The target is C-factor from Trametes.

Target sequence: MASKKTIVHVSSTGGSLGSIERVGARLVSYGMSKTALNMLARKQQAERPDFTILTVCPGWVKTGLGGDAAPLEPSESVAGLMKIITSATESDKGKYVRYNGEIIPW

Starting nanobody, numbered sequentially along its chain: QVQLQESGGGLVQAGGSLRLSCAASGNPLGDYNDGWYRQAPGKEREFVAAIEADGFTYYADSVKGRFTISRDNAKNTVYLQMNSLKPEDTAVYYCASSYNSYWGQGTQVTVSS

This is the structural model for those sequences.
Amino acid sequence: MASKKTIVHVSSTGGSLGSIERVGARLVSYGMSKTALNMLARKQQAERPDFTILTVCPGWVKTGLGGDAAPLEPSESVAGLMKIITSATESDKGKYVRYNGEIIPW
Amino acid sequence: QVQLQESGGGLVQAGGSLRLSCAASGNPLGDYNDGWYRQAPGKEREFVAAIEADGFTYYADSVKGRFTISRDNAKNTVYLQMNSLKPEDTAVYYCASSYNSYWGQGTQVTVSS
Repeated sequence: MASKKTIVHVSSTGGSLGSIERVGARLVSYGMSKTALNMLARKQQAERPDFTILTVCPGWVKTGLGGDAAPLEPSESVAGLMKIITSATESDKGKYVRYNGEIIPW
Repeated sequence: QVQLQESGGGLVQAGGSLRLSCAASGNPLGDYNDGWYRQAPGKEREFVAAIEADGFTYYADSVKGRFTISRDNAKNTVYLQMNSLKPEDTAVYYCASSYNSYWGQGTQVTVSS
């Protein structure tokens, strides 16, 4: 089997500059931290064109951080993320995507 | 600590509309995700709608197209606009926040035929 070199960064739409009009002015510190991670992901893909660098948003998930009121079970989010990761091709390199396949603007 | 208070419930005829409100107090600034759940007599609490801190929304299949969740950050309030109400929407509606898993006390919605 051919070896696939994939790095996955777990980010959030809170780091999307292209979504600012939807998100607004809230979450400045959180947004700044996730935008920094997004920049790292973009630079990694440019530095290593032989890797597939994916930046993903897992959605709102029932975890210690997400809380028991979250709509997604961990298994639902992971299933979506795994589908994205395992089906990625050359055209998917450097994409920013939500667990459900939605492309997120940088 | 965050406290959640629901309001806007009541009795309404089938086909009618109601808007539920969930006001949060305590620490209104931050990375809160919010949701609405409901519980009919003799049934388990079920998910209705949720909104992430960044505005992404989720809906149960049974309410898609009829219910809309929204948030007014200036008022620290989450809304559930319920249109085209059906008798099966009758339940106590609870709001919830992801921060420390806080839940409100509930507001009764009764839809008569």

All structures and effects described here are computed rather than measured, with each outcome reflecting how a prediction model rates the interface.

## Asparagine at 34

What does D34N do in the binder's first loop, CDR1? It is predicted to be neutral. Asp34 and its uncharged counterpart both just graze target Trp60. Binder Asp31 gains a salt bridge to target Arg26, but the starting design remains the best so far.

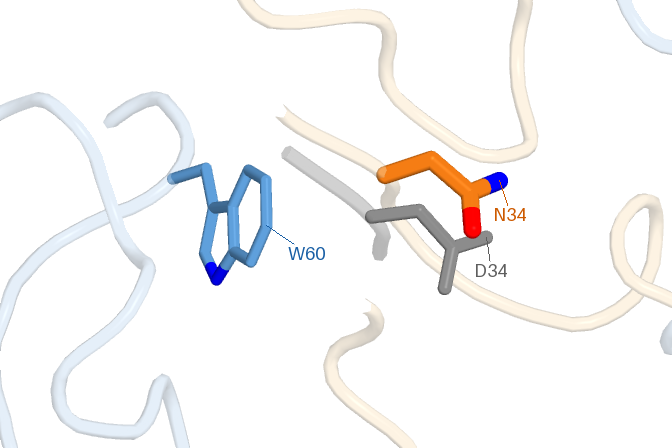
D34N beside target Trp60, with the old side chain gray, the new one orange and the target blue. The close-ups each come from a single predicted structure, whose polar contacts are dashed; the text follows the consensus of the predictions, so the two can differ.

## A ring at 35

How does G35F, also in CDR1, fare? The mutant ranks worse and is dropped. Gly35 only brushes target Trp60, and with phenylalanine the binder cannot be placed reliably. There may be too little room for a ring where glycine had no side chain.

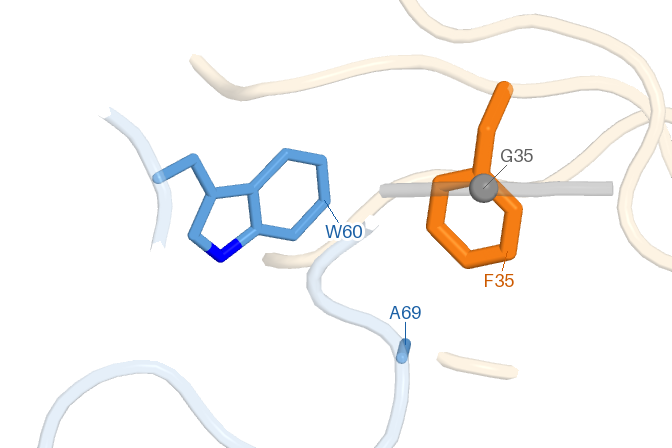
G35F with target Trp60 and Ala69.

## Larger residues in CDR2 and CDR3

What comes of A50M/D54F/S101H? It ranks far worse than the starting design. Originally, Ala50 rests against target Trp60 and Pro71, Asp54 hydrogen-bonds to target Thr13 and Arg22, and Ser101 bonds to target Asp68. Added bulk or lost polar contacts could be responsible, but the mutant gives no dependable binding geometry, and no single mutation can be blamed.

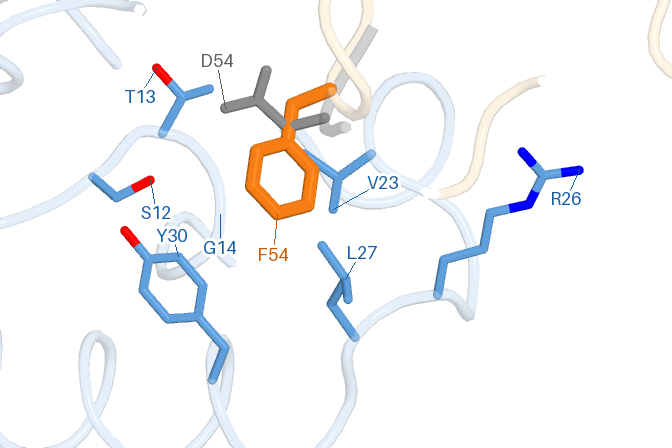
D54F amid target residues including Thr13, Val23 and Arg26.

## Positions 28 and 34

Does P28T/D34N change the picture? The pair is predicted to be tolerated, without benefit, and is not kept. Pro28 has no stable contact, and Thr28 only skims target Arg26. As with D34N alone, Asn34 grazes target Trp60 and binder Asp31 pairs with target Arg26.

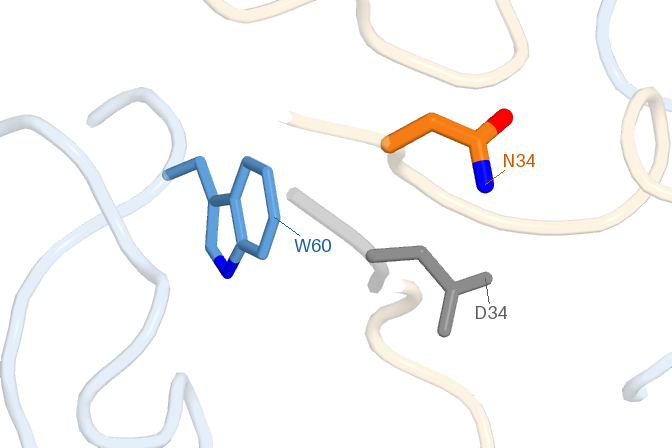
D34N in the double mutant, beside target Trp60.

## Positions 28, 30 and 98

How does P28I/G30E/S98G compare? It ranks better and becomes the best design so far. Position 28 still lacks a steady partner. Gly30's backbone hydrogen bond to target Arg26 gives way to a light touch of Glu30 on target Leu27. In CDR3, Ser98 lay against target Trp60, whereas Gly98 only brushes Trp60 and Gly66.

The gains appear elsewhere: binder Leu29 and Asn73 bond to the backbones of target Leu27 and Arg22, respectively, and binder Asp34 forms a salt bridge with target Arg26. Exchanging proline and glycines may let the loops settle differently, though no one mutation can take the credit.

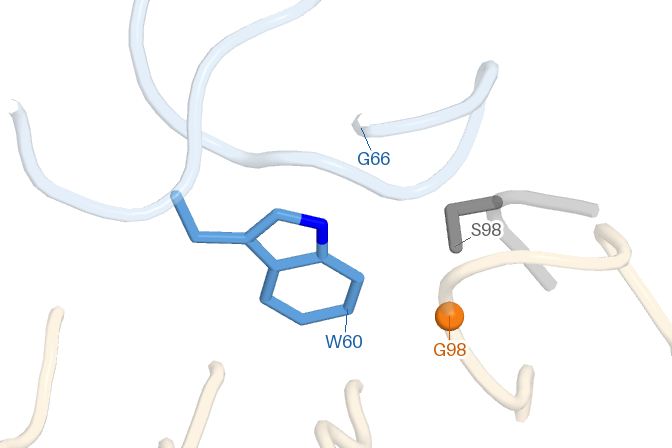
S98G with target Trp60 and Gly66.

## Glutamate at 29

What if L29E is added in CDR1? It is predicted to be beneficial and is carried forward. Glu29 keeps leucine's backbone-to-backbone hydrogen bond with target Leu27. Binder Ile28 now leans on target Arg26 and framework Tyr37 bonds to the backbone of target Ala70, while binder Asp34 loses its salt bridge. Position 29's own contacts do not explain the gain, so the effect may be indirect.

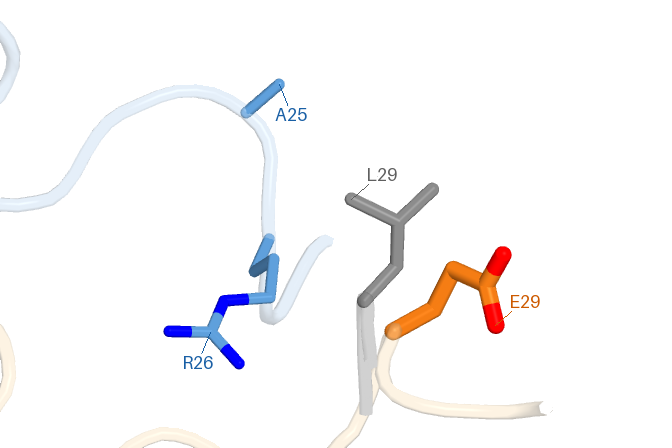
L29E near target Ala25 and Arg26.

## Positions 58, 96 and 101

Where does Y58F/A96I/S101P land? It ranks worse than the best design so far. In CDR2, Phe58 stays against target Trp60, Pro71 and Leu72 but, lacking a hydroxyl, loses the bond to the Trp60 backbone, along with contact to target Tyr99. In CDR3, Ile96 remains as peripheral as alanine, and Pro101 trades serine's bond to the target Asp68 backbone for contact with target Ala69.

CDR1 contacts also shift, with Glu29 losing its backbone bond. The missing hydrogen bonds plausibly outweigh the new contacts.

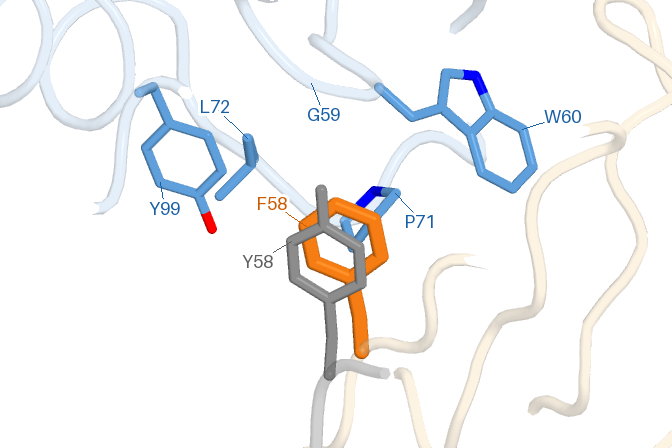
Y58F with target Trp60, Pro71, Leu72 and Tyr99.

## Positions 33, 34 and 54

What is the effect of N33L/D34K/D54L? It is predicted to be severely damaging, and no trustworthy complex emerges. Beforehand, Asn33 sits against target Trp60 and Asp34 grazes it, while Asp54 touches target Thr13, bonds through its backbone to target Arg22 and pairs with target Arg98. Leucine cannot form that salt bridge, and lysine may be unwelcome near these arginines, but the contributions cannot be separated.

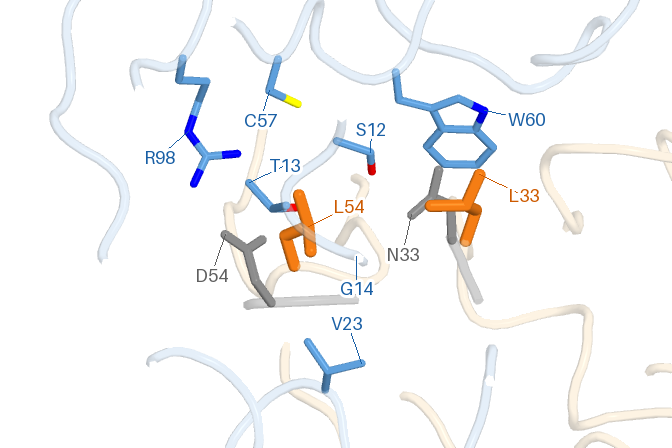
D54L and N33L laid onto the earlier design's pose, with target Thr13, Trp60 and Arg98.

## Phenylalanine at 99

Does Y99F in the binder's CDR3 matter? The mutant ranks about the same and is not adopted. The ring keeps its contact with target Leu65 and exchanges target Gly66 for Tyr30, suggesting that this tyrosine's hydroxyl is dispensable.

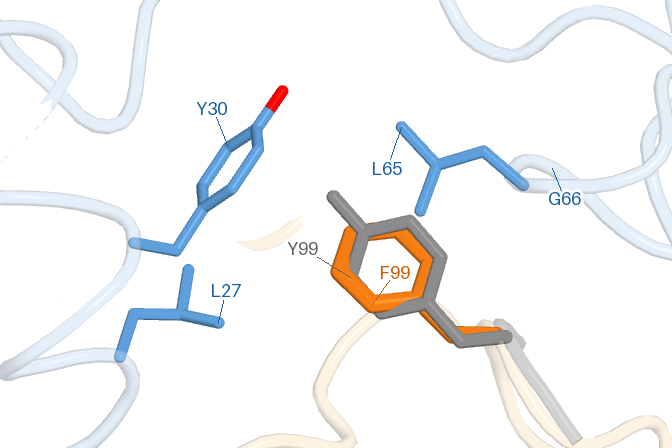
Y99F among target Leu27, Tyr30, Leu65 and Gly66.

## Valine at 51

And I51V, which shortens a CDR2 side chain? The prediction is neutral, so Ile51 stays. Either residue hardly reaches target Trp60, which fits a conservative change at a position contributing little direct contact.

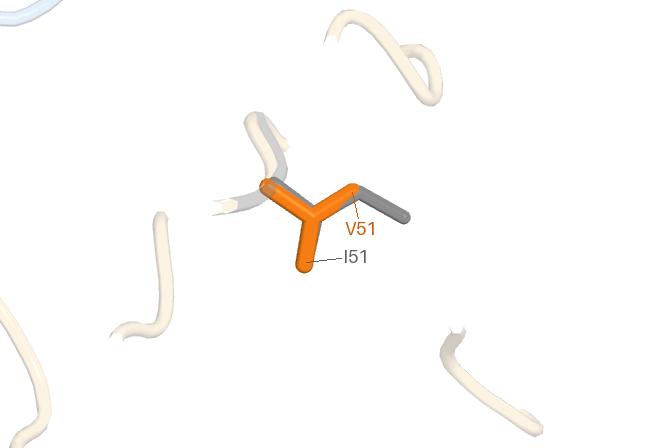
I51V, with no target residue close enough to be drawn.

## Two changes in CDR2

How does A53V/Y58D perform? It is predicted to be deleterious. Val53 keeps alanine's contact with target Val23 and adds Leu27. Asp58, however, gives up tyrosine's hydrogen bond and all its packing against target Trp60, Pro71, Leu72 and Tyr99, and binder Tyr37 loses its bond to target Ala70. A short, charged residue probably suits this hydrophobic patch poorly, although Val53 may share the blame.

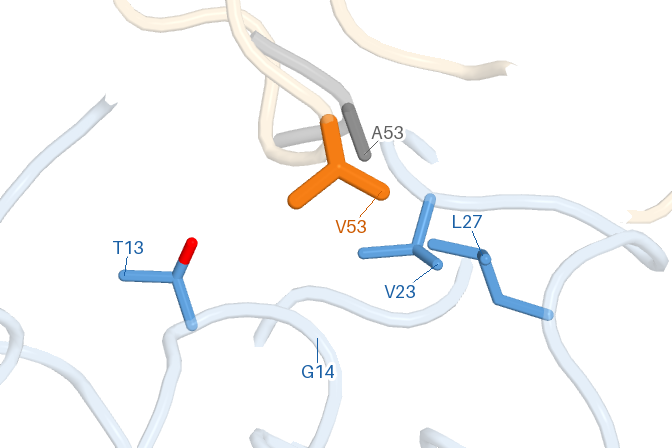
A53V with target Thr13, Gly14, Val23 and Leu27.

## Positions 32 and 34

What follows from Y32L/D34S in CDR1? The pair is predicted to be advantageous, making this the best design so far. Tyr32 lay against target Leu27; Leu32 meets both Leu27 and Val23, a natural match for an aliphatic side chain. Ser34, like aspartate, merely brushes target Trp60.

Binder Glu30 now rests on target Ser29, and framework Arg71 and Asn73 gain bonds to the backbones of target Arg22 and Val23, respectively. The loop may seat more closely, through either mutation or both.

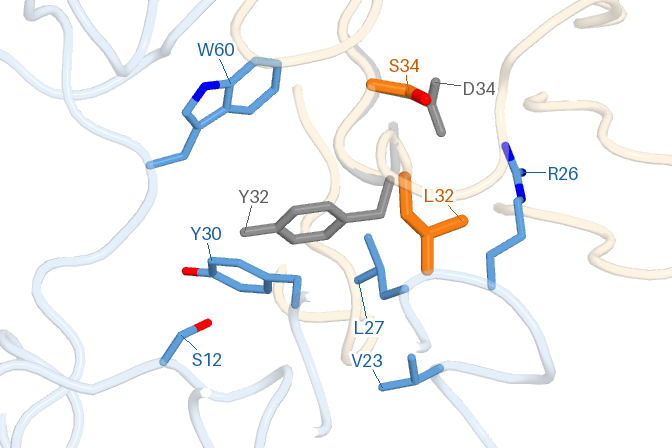
Y32L/D34S with target Val23, Arg26, Leu27 and Trp60.

## Positions 30 and 53

What happens with E30I/A53D? This mutant ranks worse. In the best design so far, Glu30 lies against target Leu27 and Ser29 and hydrogen-bonds to the backbones of target Val28, Ser29 and Tyr30. Isoleucine's side chain cannot accept such bonds and only skims Leu27, and neighbouring CDR1 contacts fall away. Asp53 stays against target Val23 and adds a bond to target Thr13, but this and gains elsewhere apparently do not compensate.

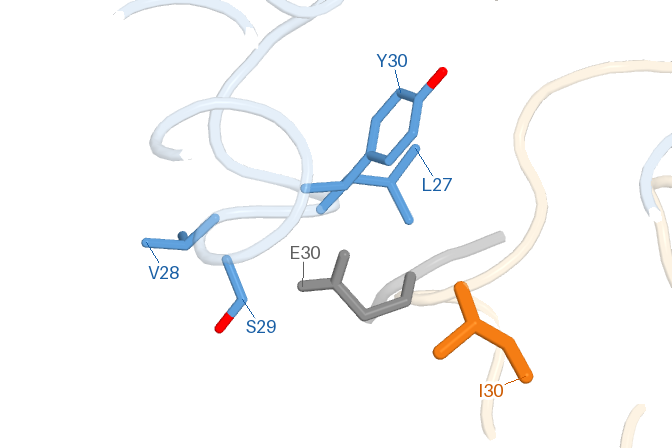
E30I beside target Leu27, Val28, Ser29 and Tyr30.

## Redistributing glutamates

How does E29L/E30G/Y99E rank? Far worse than the best design so far. Leu29 and Gly30 make no lasting contact, abandoning the target stretch from Leu27 to Tyr30, and binder Ile28 and Asp31 lose their backbone bonds to target Arg26, though Asp31 gains a salt bridge there. Glu99 retains target Leu65 but not Gly66. Loosening of CDR1 is a likely cause, with the share of Y99E unknown.

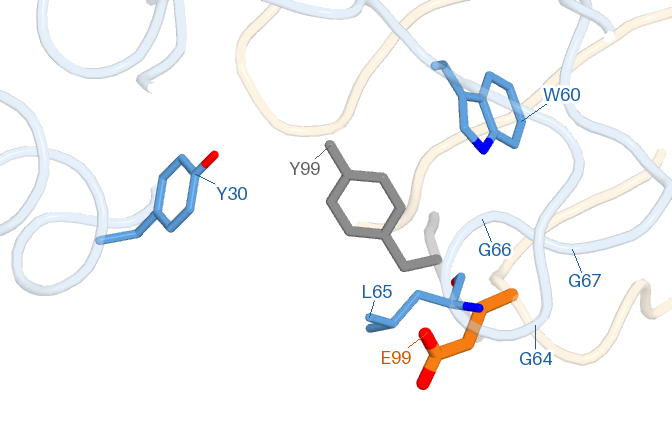
Y99E with target Tyr30, Trp60, Leu65 and Gly66.

## Aliphatic residues at 53 and 99

What about A53I/Y99L? It is predicted to be damaging. Ile53 reaches target Leu27 as well as Val23, while Leu99 keeps target Leu65 and loses Gly66. Binder Glu30 also loses its bonds to target Val28 and Ser29, and Ile28 its bond to target Arg26. Bulk at 53 might displace CDR1, but removing the ring at 99 could matter too.

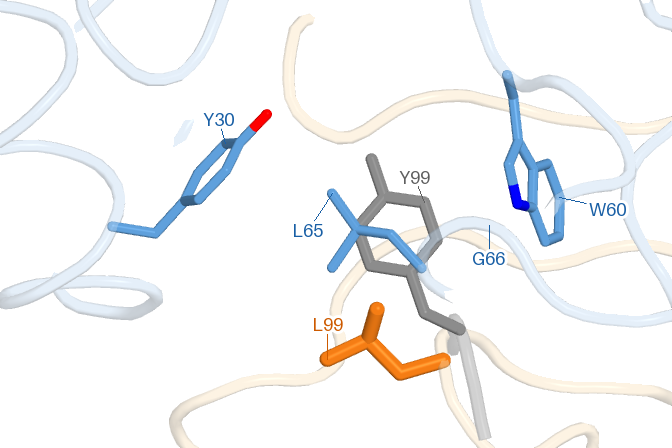
Y99L near target Tyr30, Trp60, Leu65 and Gly66.

## Leucine at 29

What does E29L do alone? This reversion is predicted to be strongly deleterious. The backbone bond to target Leu27 disappears, leaving Leu29 just touching target Arg26. Binder Ile28 and Glu30 lose contacts too, despite new bonds from Asp54 and Ser101.

Leucine made that same backbone bond in an earlier design, so the bond does not require glutamate. More likely, glutamate favors the loop arrangement on which its neighbours now depend.

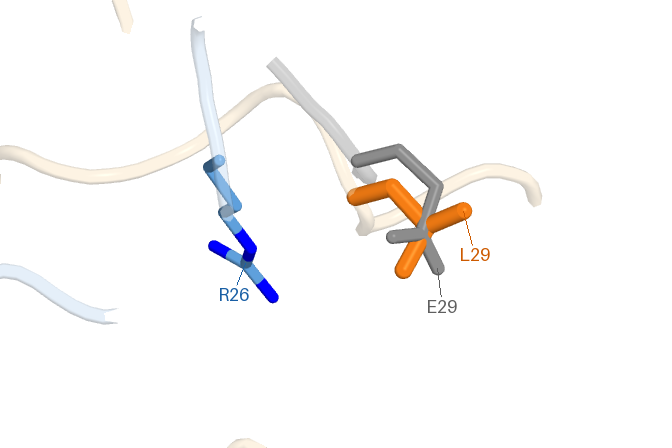
E29L beside target Arg26, with the old binder laid onto the new pose.

## Positions 29, 30 and 99

How does E29L/E30A/Y99F turn out? It ranks far worse. Leu29 and Ala30 hold none of the glutamates' contacts, and binder Ile28, Asp31 and Leu32 lose contacts as well. Phe99 lies against target Leu27 and Leu65 instead of Leu65 and Gly66. Since Y99F was tolerated earlier and E29L alone is strongly damaging in the predictions, the CDR1 mutations are the probable cause.

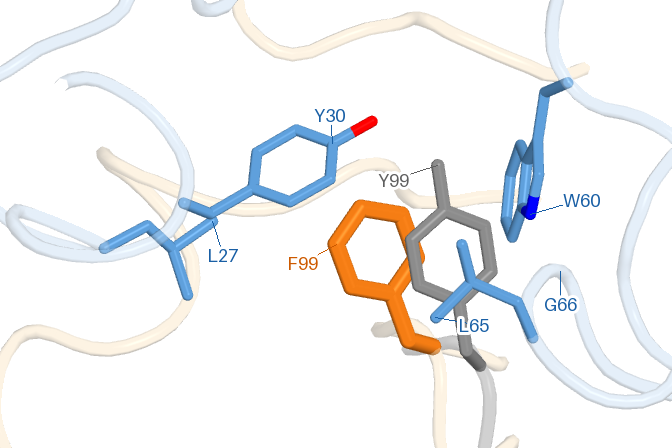
Y99F in the triple mutant, with target Leu27, Tyr30 and Leu65.

## What C-factor wants from a binder

The best design overall carries P28I/L29E/G30E/Y32L/D34S/S98G. It ranks far better than the start, and its interface is predicted with moderate confidence.

Final sequence: QVQLQESGGGLVQAGGSLRLSCAASGNIEEDLNSGWYRQAPGKEREFVAAIEADGFTYYADSVKGRFTISRDNAKNTVYLQMNSLKPEDTAVYYCASGYNSYWGQGTQVTVSS

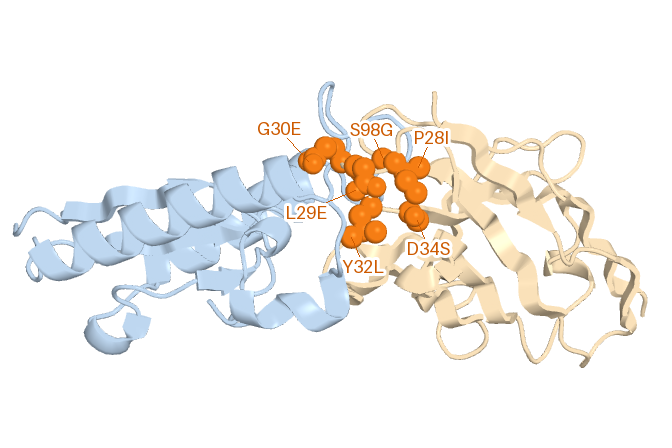
The final complex, with the target pale blue, the binder pale orange and side chains that differ from the start as orange spheres.

The predictions favor a CDR1 that follows the target from Arg26 to Tyr30, largely through hydrogen bonds involving backbone atoms. Binder Glu29 has the clearest support, having been tested alone in both directions. Combined mutations also point to a hydrogen-bond acceptor, glutamate, at 30 and to leucine at 32 against target Val23 and Leu27.

Around target Trp60 and Pro71, the favored binder keeps Asn33, Phe47, small Gly35 and Ala50, and Tyr58 with both ring and hydroxyl. Its acidic Glu52 and Asp54 pair with target Arg98, its framework Tyr37 and Trp103 cover target Ala69, and either tyrosine or phenylalanine at 99 serves against target Leu65.

The predictions argue against leucine at 29 and phenylalanine at 35. Less directly, they disfavor replacing the acids at 30 and 54 with nonpolar residues, enlarging Ala50 or Ala53, and giving up Tyr58. Extra hydrophobic contact does not appear to repay the loss of hydrogen bonds to this target's backbone.